# A nanobody against a helix-and-strand site of a Nitratireductor regulator

A surface that mixes greasy side chains with charged ones poses a chemical problem: a binder must cover the former without stripping the latter of water or partners. This site, on a transmembrane transcriptional regulator from Nitratireductor, sets helical leucines, alanines and glycines beside a strand bearing phenylalanine, arginine and acidic residues.

Target sequence, possibly one domain of the protein: MLVVAGAAAGFWAGQQGFGGGETLAALDVVGEAVAAHQVYAAEKLHVVEVGASERSHLVGWLSNRVGTRLVAPDLQAEGFDLMGGRLLPSGGKAAAQFMYEDPSGERVSLYVAHCVKGETTGFRLFEDEGGRAFYWQEEGFAYTVAGAISEKRLLEIANVTYRQLLAGR

Starting nanobody: EVQLVESGGGLVQPGGSLRLSCAASGGTSSKLTMGWFRQAPGKEREFVAAILSSRPLRAYADSVKGRFTISADNSKNTAYLQMNSLKPEDTAVYYCAKLGDSNSIDWGQGTLVTVSS

In silico complex, binder last:
Amino acid sequence: MLVVAGAAAGFWAGQQGFGGGETLAALDVVGEAVAAHQVYAAEKLHVVEVGASERSHLVGWLSNRVGTRLVAPDLQAEGFDLMGGRLLPSGGKAAAQFMYEDPSGERVSLYVAHCVKGETTGFRLFEDEGGRAFYWQEEGFAYTVAGAISEKRLLEIANVTYRQLLAGR
Amino acid sequence: EVQLVESGGGLVQPGGSLRLSCAASGGTSSKLTMGWFRQAPGKEREFVAAILSSRPLRAYADSVKGRFTISADNSKNTAYLQMNSLKPEDTAVYYCAKLGDSNSIDWGQGTLVTVSS
């Protein structure tokens, strides 16, 4: 039985207008998220401030500090376990990072920061030499999923994350 | 305050290549984000590519991914768009854009690219 997953990715890409300044401004926030990922994904002992064993505290604390209800998505079906999270600065405000790891030691992170409130966007792919990130914004918050894994795997993680954010509303 | 001057447009056959340049001068913005947009006759301006040159971090429209490459030379305050495997649907006026410190956008005057046999 064939499940048509490509329609979901095309749906997101086709619905959103990444117009003029919002696309350029998004690079600044994605740059912060990718930099944070590269710093903390390289850690062995100090990857997170609060571990996944304290998930209720982690999510409540970061939600209070960021100023919105956060979800640490369940990515087990995608092969990733939550390690925990950390509070970070972004543009003078609080941002949250959730860090995940697969059995091979690959890491991906979800970064949630404030942005100028604008239209809900679809996913936009950003790439550098070391990895890639999918970015979207909704209701004054910017979401970035970053990692060095394949574009296909990272897009799946972005889709799962977005669906769980919607469900938590 | 910032001046953006595009160059490198012209007439080219399908399958050909062009390299656009955008030199930035003046202004005091500390932002390193520049991009290219295009507008075909009768259509709205659309995003083509953007770069945050400090990493660099890049984004592309789906229609150009794999064919176009954005780059920057910070010592010259210049962004480049290498356009390969050009198609007639790439015909447009190409505009350079630069992000200002208040997230305002500075635009160039545009350079025409025509892809025609």
């Amino acid at each position: 039985m064939l499940v048509v997953a490509g329609a979901a990715a095309g749906f997101w890409a086709g619905q959103q207008g990444f117009g003029g300044g919002e696309t350029l401004a998004a690079l600044d926030v994605v740059g912060e998220a990718v930099a944070a990922h590269q710093v903390y994904a390289a850690e062995k002992l100090h990857v997170v401030e609060v571990g996944a064993s304290e998930r209720s505290h982690l999510v409540g604390w970061l939600s209070n500090r960021v100023g919105t209800r956060l979800v640490a998505p369940d990515l087990q079906a995608e092969g990733f376990d939550l390690m925990g999270g950390r509070l970070l600065p972004s543009g003078g405000k609080a941002a949250a990072q959730f860090m995940y790891e697969d059995p091979s030691g690959e890491r991906v992170s979800l970064y949630v920061a404030h942005c100028v409130k604008g239209e809900t966007t679809g996913f936009r792919l950003f790439e550098d030499e070391g990895g890639r990130a999918f970015y979207w914004q909704e209701e004054g918050f910017a979401y970035t999923v970053a990692g060095a894994i394949s574009e296909k795997r990272l897009l799946e993680i972005a889709n799962v994350t977005y669906r769980q954010l919607l469900a938590g509303r | 305050e910032v001046q953006l001057v595009e160059s490198g447009g012209g007439l080219v056959q399908p399958g050909g290549s062009l390299r656009l340049s955008c030199a930035a001068s003046g202004g005091t913005s500390s932002k390193l984000t520049m991009g290219w947009f295009r507008q075909a006759p009768g259509k709205e301006r659309e995003f083509v590519a953007a770069i945050l040159s400090s990493r660099p971090l890049r984004a592309y429209a789906d229609s150009v991914k794999g064919r176009f490459t954005i780059s920057a030379d910070n010592s010259k305050n210049t962004a480049y768009l290498q356009m390969n495997s050009l198609k007639p649907e790439d015909t447009a006026v190409y505009y350079c854009a630069k992000l200002g410190d208040s997230n305002s956008i500075d635009w160039g005057q545009g350079t025409l690219v025509t892809v025609s046999s």

All structures and outcomes here are computed, and none has been checked by experiment. Numbering runs sequentially along each chain and follows no antibody scheme. Each trial makes one edit to the running best and is compared with it.

## CDR3 on the helix

Trial 1 makes L99T in CDR3, where the binder's leucine rests against target Leu24 and Ala25. The edit is predicted to be neutral and is not kept. Threonine retains Leu24 but loses Ala25, suggesting that the latter contact matters little.

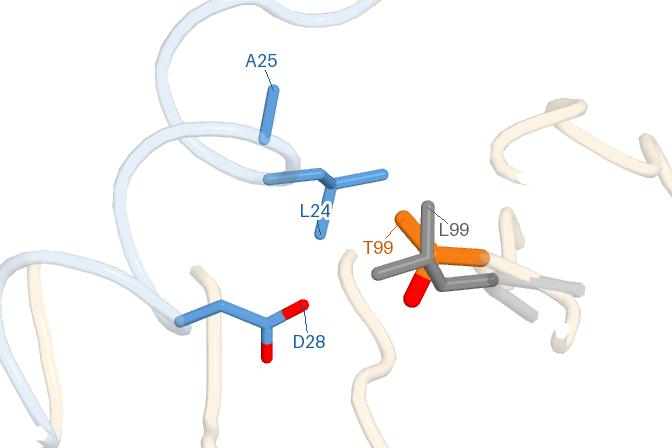
L99T beside target Leu24, Ala25 and Asp28, with the old side chain gray, the new one orange and target residues blue. Each close-up shows one of several predicted models, with close polar atoms joined by dashes; the text follows the consensus of the predictions, so the two can differ.

In trial 2, I105V shortens a CDR3 residue lying against target Gly21 and Leu24. The prediction is neutral, so isoleucine stays. Valine reaches both partners, and the extra carbon is probably dispensable.

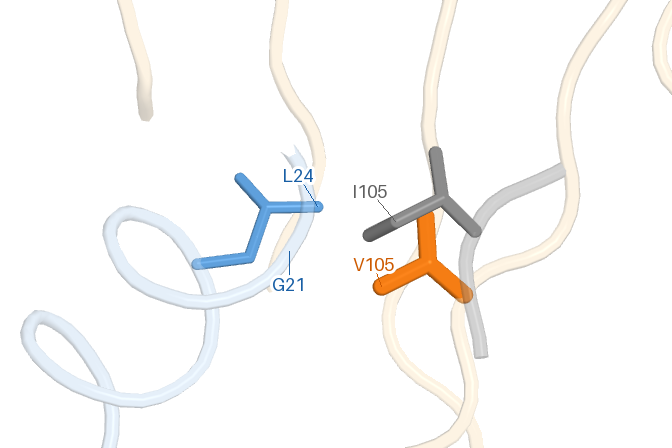
I105V with target Gly21 and Leu24.

## CDR1 and CDR2 near target Asp28

Trial 3, A50L, enlarges a CDR2 alanine that only grazes target Leu24 and Leu27. It is predicted to be deleterious and is dropped. The new leucine engages both, but the pose shifts: despite gains elsewhere, binder Phe47 leaves target Arg124 and binder Arg55 loses its hydrogen bond to target Gln38. The added bulk seems to displace the binder.

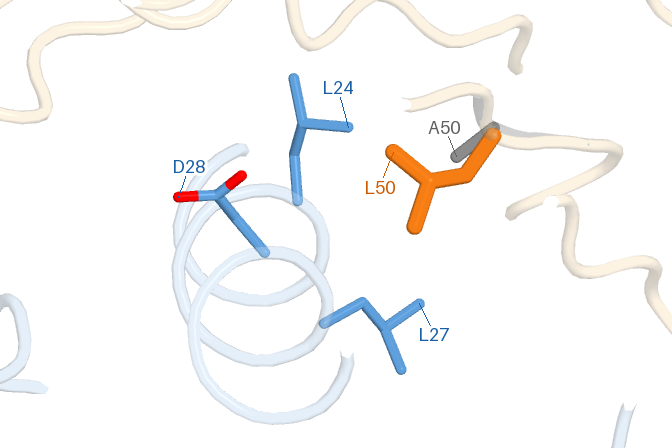
A50L with target Leu24, Leu27 and Asp28, the old binder superposed on the new pose.

Binder Lys31 in CDR1 forms a salt bridge with target Asp28, and trial 4 tests K31R. A neutral effect is predicted, leaving lysine in place. Arginine makes the same bridge, so either positive group appears to serve.

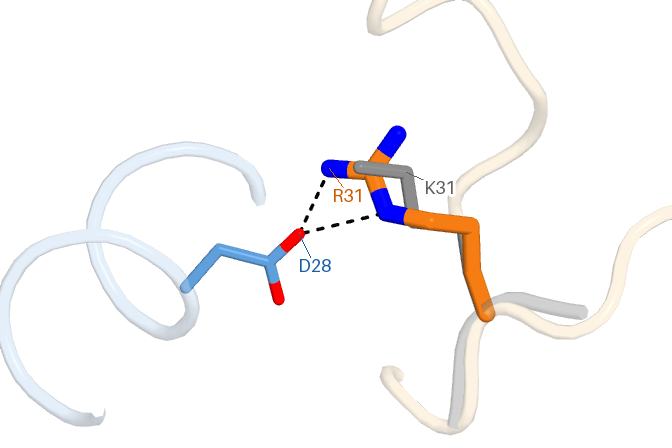
K31R with target Asp28, the old binder superposed on the new pose.

## The CDR2 loop

Trial 5 introduces S53G at a binder serine with no consistent target contact. This is predicted to be beneficial and becomes the running best. Glycine has no steady contact either, but the pose shifts. Among other exchanges, binder Leu52 gains target Phe126, and binder Phe47 trades target Arg124 for Leu27. Glycine's backbone freedom may let the loop settle differently, though the contacts do not establish a cause.

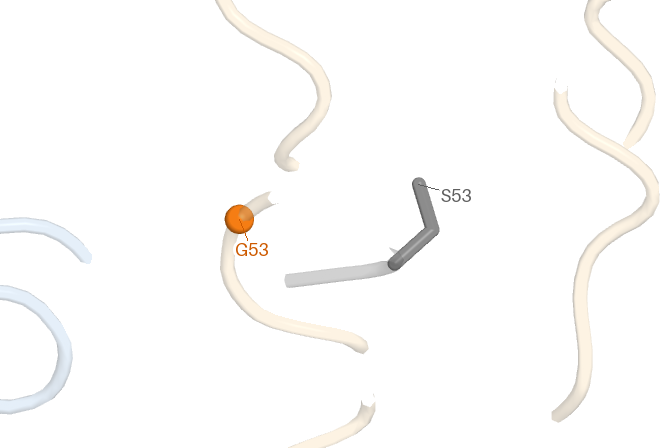
S53G with the old binder superposed on the new pose and no target residue near enough to draw.

In trial 6, P56N replaces a binder proline that brushes target Asp128. The edit is predicted to be beneficial and is carried forward with S53G. Asparagine only skims target Glu127, Asp128 and Glu129. The pose moves again, reversing several of the preceding exchanges, and binder Phe47 now meets target Gly20 and Arg124. Releasing proline's backbone constraint may matter more than any direct contact.

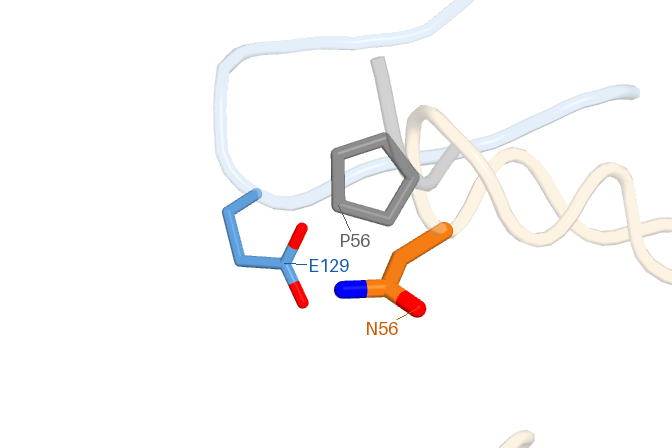
P56N beside target Glu129.

Trial 7 applies L52V to a binder leucine that sits against target Leu27. The predicted effect is strongly deleterious, and leucine is retained. Valine still touches Leu27, while binder Phe47 loses target Gly20 and contacts form elsewhere. These changes do not explain so large a penalty, although a shorter, beta-branched side chain may fill the space poorly.

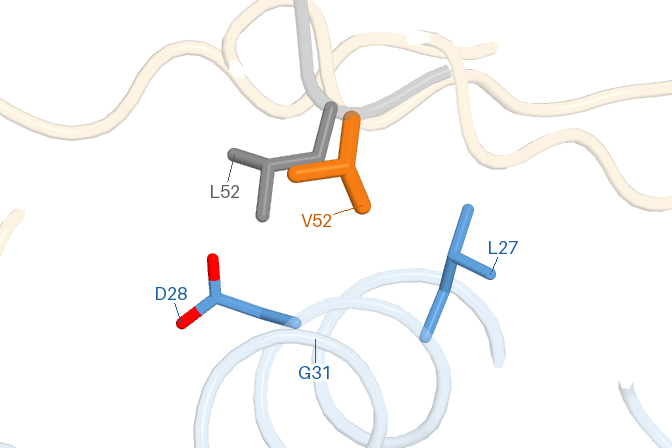
L52V with target Leu27, Asp28 and Gly31.

Binder Leu57 spans target Leu27 and Val30 on the helix and Phe126, Glu127 and Asp128 on the strand. Its replacement in trial 8, L57E, is predicted to be deleterious and is discarded. In a shifted pose, glutamate keeps only Phe126 and Asp128. A charged group probably cannot replace the nonpolar link between helix and strand, and the nearby acids may also repel it.

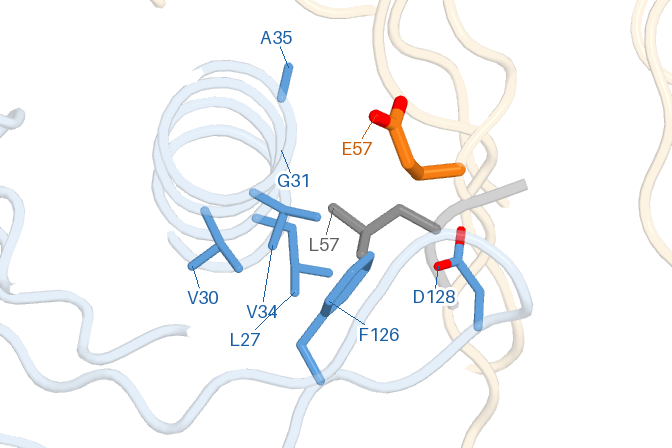
L57E among target Leu27, Val30, Phe126, Asp128 and neighbouring helix residues.

## Around target Leu24, Leu27 and Phe126

Trial 9 makes M34Y in CDR1, where methionine has only marginal contact with target Leu24. It is predicted to be neutral and is not adopted. Tyrosine is just as peripheral, which likely explains the indifference, even though binder Arg58 loses a salt bridge to target Glu129.

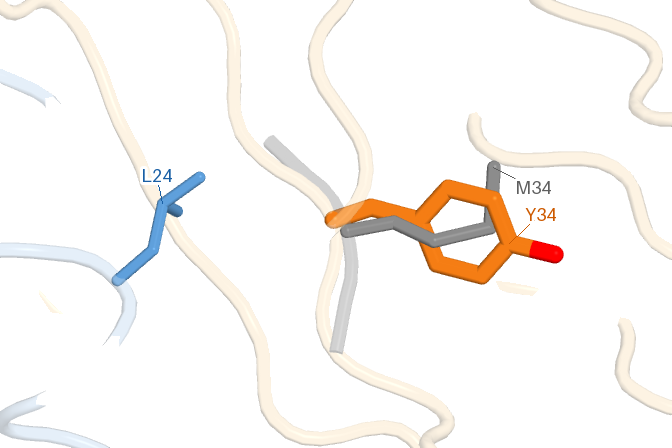
M34Y near target Leu24.

In trial 10, A59L enlarges a CDR2 alanine lying against target Arg124 and Phe126. The prediction is strongly deleterious, so alanine stays. Leucine keeps Phe126 but trades Arg124 for target Leu27. Meanwhile binder Thr33 loses Leu27, and framework Phe37 and Phe47 both lose target Gly20. In this design, the larger residue appears to disturb the surrounding packing.

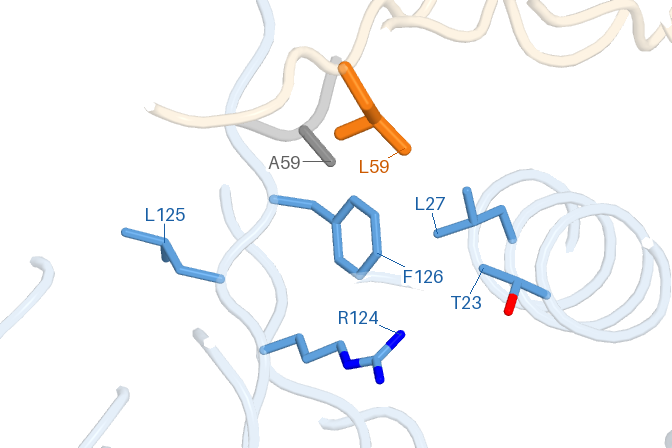
A59L with target Thr23, Leu27, Arg124, Leu125 and Phe126.

Trial 11, L52F, returns to the binder leucine that contacts target Leu27. This edit is predicted to be deleterious and is set aside. The ring reaches target Leu27, Asp28, Gly31 and Glu32, but the pose shifts, separating binder Leu57 from target Phe126 and binder Phe47 from target Gly20 and Arg124. Together with the valine result, this suggests that leucine's shape matters more than wider contact.

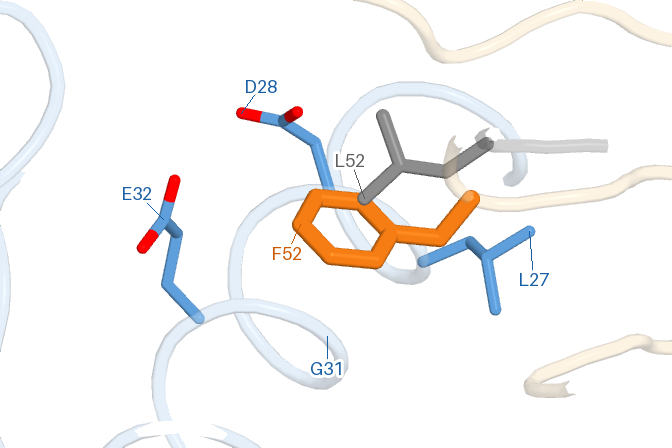
L52F with target Leu27, Asp28, Gly31 and Glu32.

Trial 12 tests T33I in CDR1, where threonine meets target Leu24 and Leu27. A beneficial effect is predicted, and the edit joins S53G and P56N in the running best. Isoleucine holds both leucines and adds target Asp28, while binder Ile105 regains target Gly21. A wholly nonpolar side chain with the same beta-branching plausibly suits the leucine pair better than a hydroxyl does.

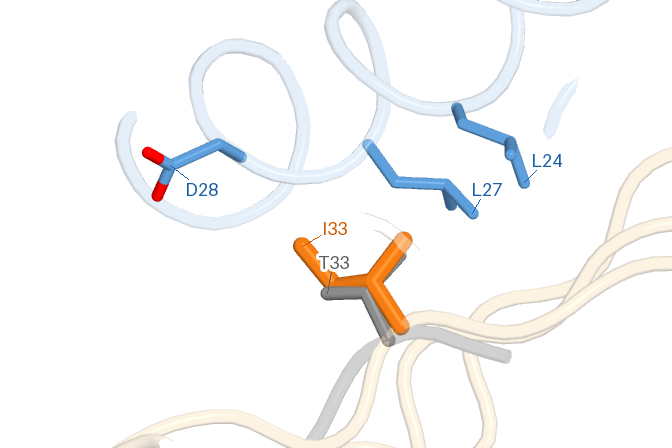
T33I with target Leu24, Leu27 and Asp28.

In trial 13, G35F places a ring at a CDR1 glycine that scarcely reaches target Leu24. It is predicted to be strongly deleterious, and glycine remains. Phenylalanine contacts target Leu24 and Leu27, but binder Ile33, Phe37 and Phe47 lose target Leu24, Gly20 and Thr23, respectively. The ring probably crowds its neighbours off the helix.

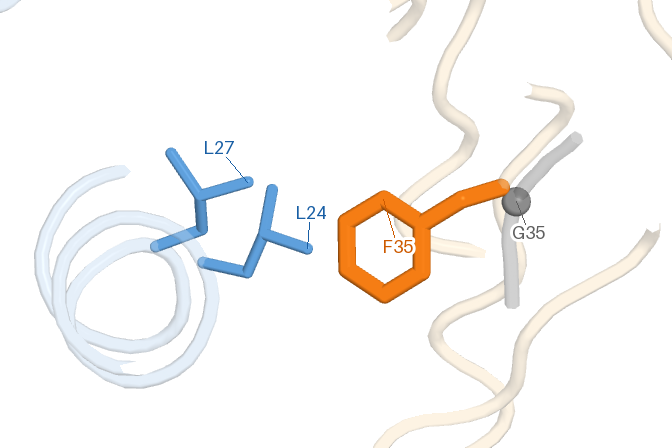
G35F with target Leu24 and Leu27.

Trial 14 makes L99I at the CDR3 leucine touching target Leu24 and Ala25. The predicted outcome is neutral, and the running best is unchanged. Like threonine, isoleucine keeps only Leu24, again implying that the Ala25 contact is expendable.

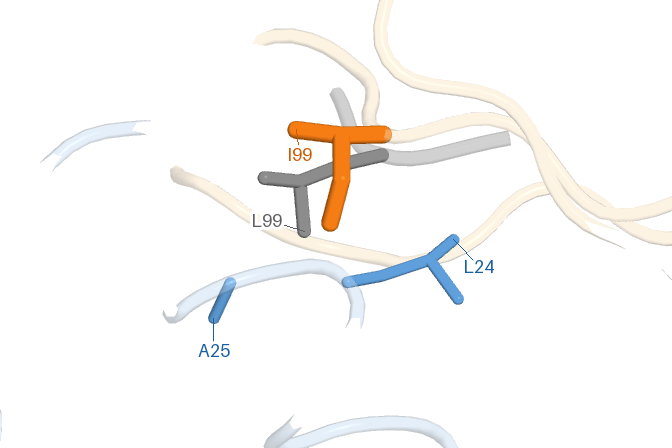
L99I with target Leu24 and Ala25.

## CDR2 along the strand

Trial 15, L57R, puts a positive charge where the binder's leucine links target Leu27 and Val30 with Phe126, Glu127 and Asp128. The edit is predicted to be strongly deleterious and is rejected. Arginine instead lies against target Gly31 and hydrogen-bonds to its backbone, the pose shifts, and binder Ile33 loses target Leu27. Since both charges fare poorly here, loss of nonpolar packing is the likely common cause.

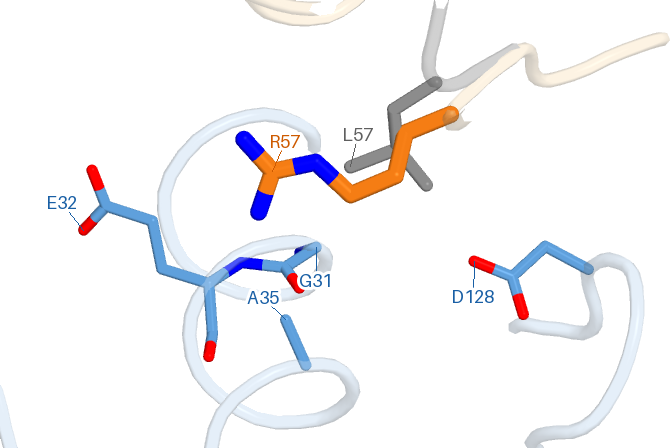
L57R with target Gly31, Glu32, Ala35 and Asp128, the old binder superposed on the new pose.

Trial 16 repeats A59L, now with Ile33 in the binder, at the alanine still touching target Arg124 and Phe126. This time it is predicted to be neutral, and it is not kept. Leucine preserves both contacts, although binder Phe47 loses Arg124. Only T33I distinguishes this design from that of trial 10, so Ile33 may steady the helix contacts enough to accommodate the bulk.

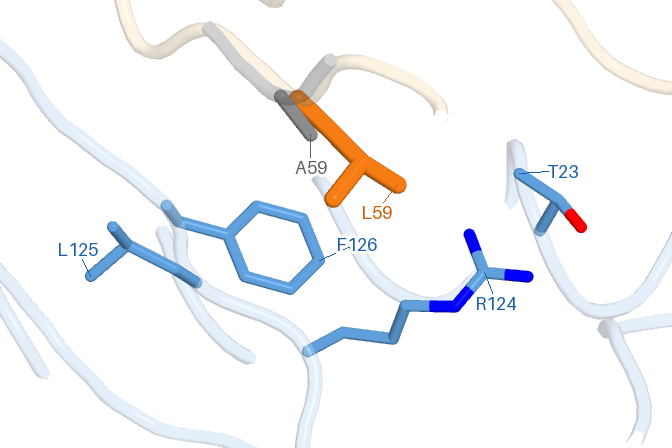
A59L with target Thr23, Arg124, Leu125 and Phe126.

## The whole interface

The overall best design carries T33I, S53G and P56N. It is predicted to be far better than the starting nanobody, and its interface is modelled with confidence.

Final sequence: EVQLVESGGGLVQPGGSLRLSCAASGGTSSKLIMGWFRQAPGKEREFVAAILGSRNLRAYADSVKGRFTISADNSKNTAYLQMNSLKPEDTAVYYCAKLGDSNSIDWGQGTLVTVSS

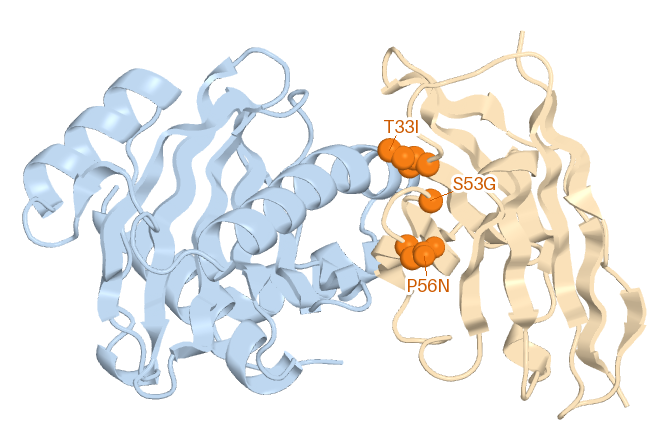
The final complex, with the target pale blue, the binder pale orange and side chains that differ from the start as orange spheres.

The predictions favor a closely fitted nonpolar surface over target Leu24, Leu27 and Phe126. On the binder, that means isoleucine at 33, leucine at 52, and leucine at 57 to span helix and strand. Framework Phe37 and Phe47 extend this surface, as do CDR3 positions 99 and 105, which tolerate modest changes. Glycine at 53 and asparagine at 56 are preferred, probably for their effect on loop shape.

Polar contacts complete the modelled interface. Binder Lys31, Arg55 and Lys65 pair with target Asp28, Asp128 and Glu151, respectively. Arg55 also hydrogen-bonds to target Gln38, and binder Arg58 makes a backbone hydrogen bond with target Glu127. Of these binder positions only 31 is varied, and it accepts lysine or arginine.

The predictions disfavor a charge at binder position 57, valine or phenylalanine at 52, and bulk at 35 or 50. Alanine is the safer choice at 59, where leucine is neutral at best. On this target, a larger side chain that gains contacts of its own often costs its neighbours theirs.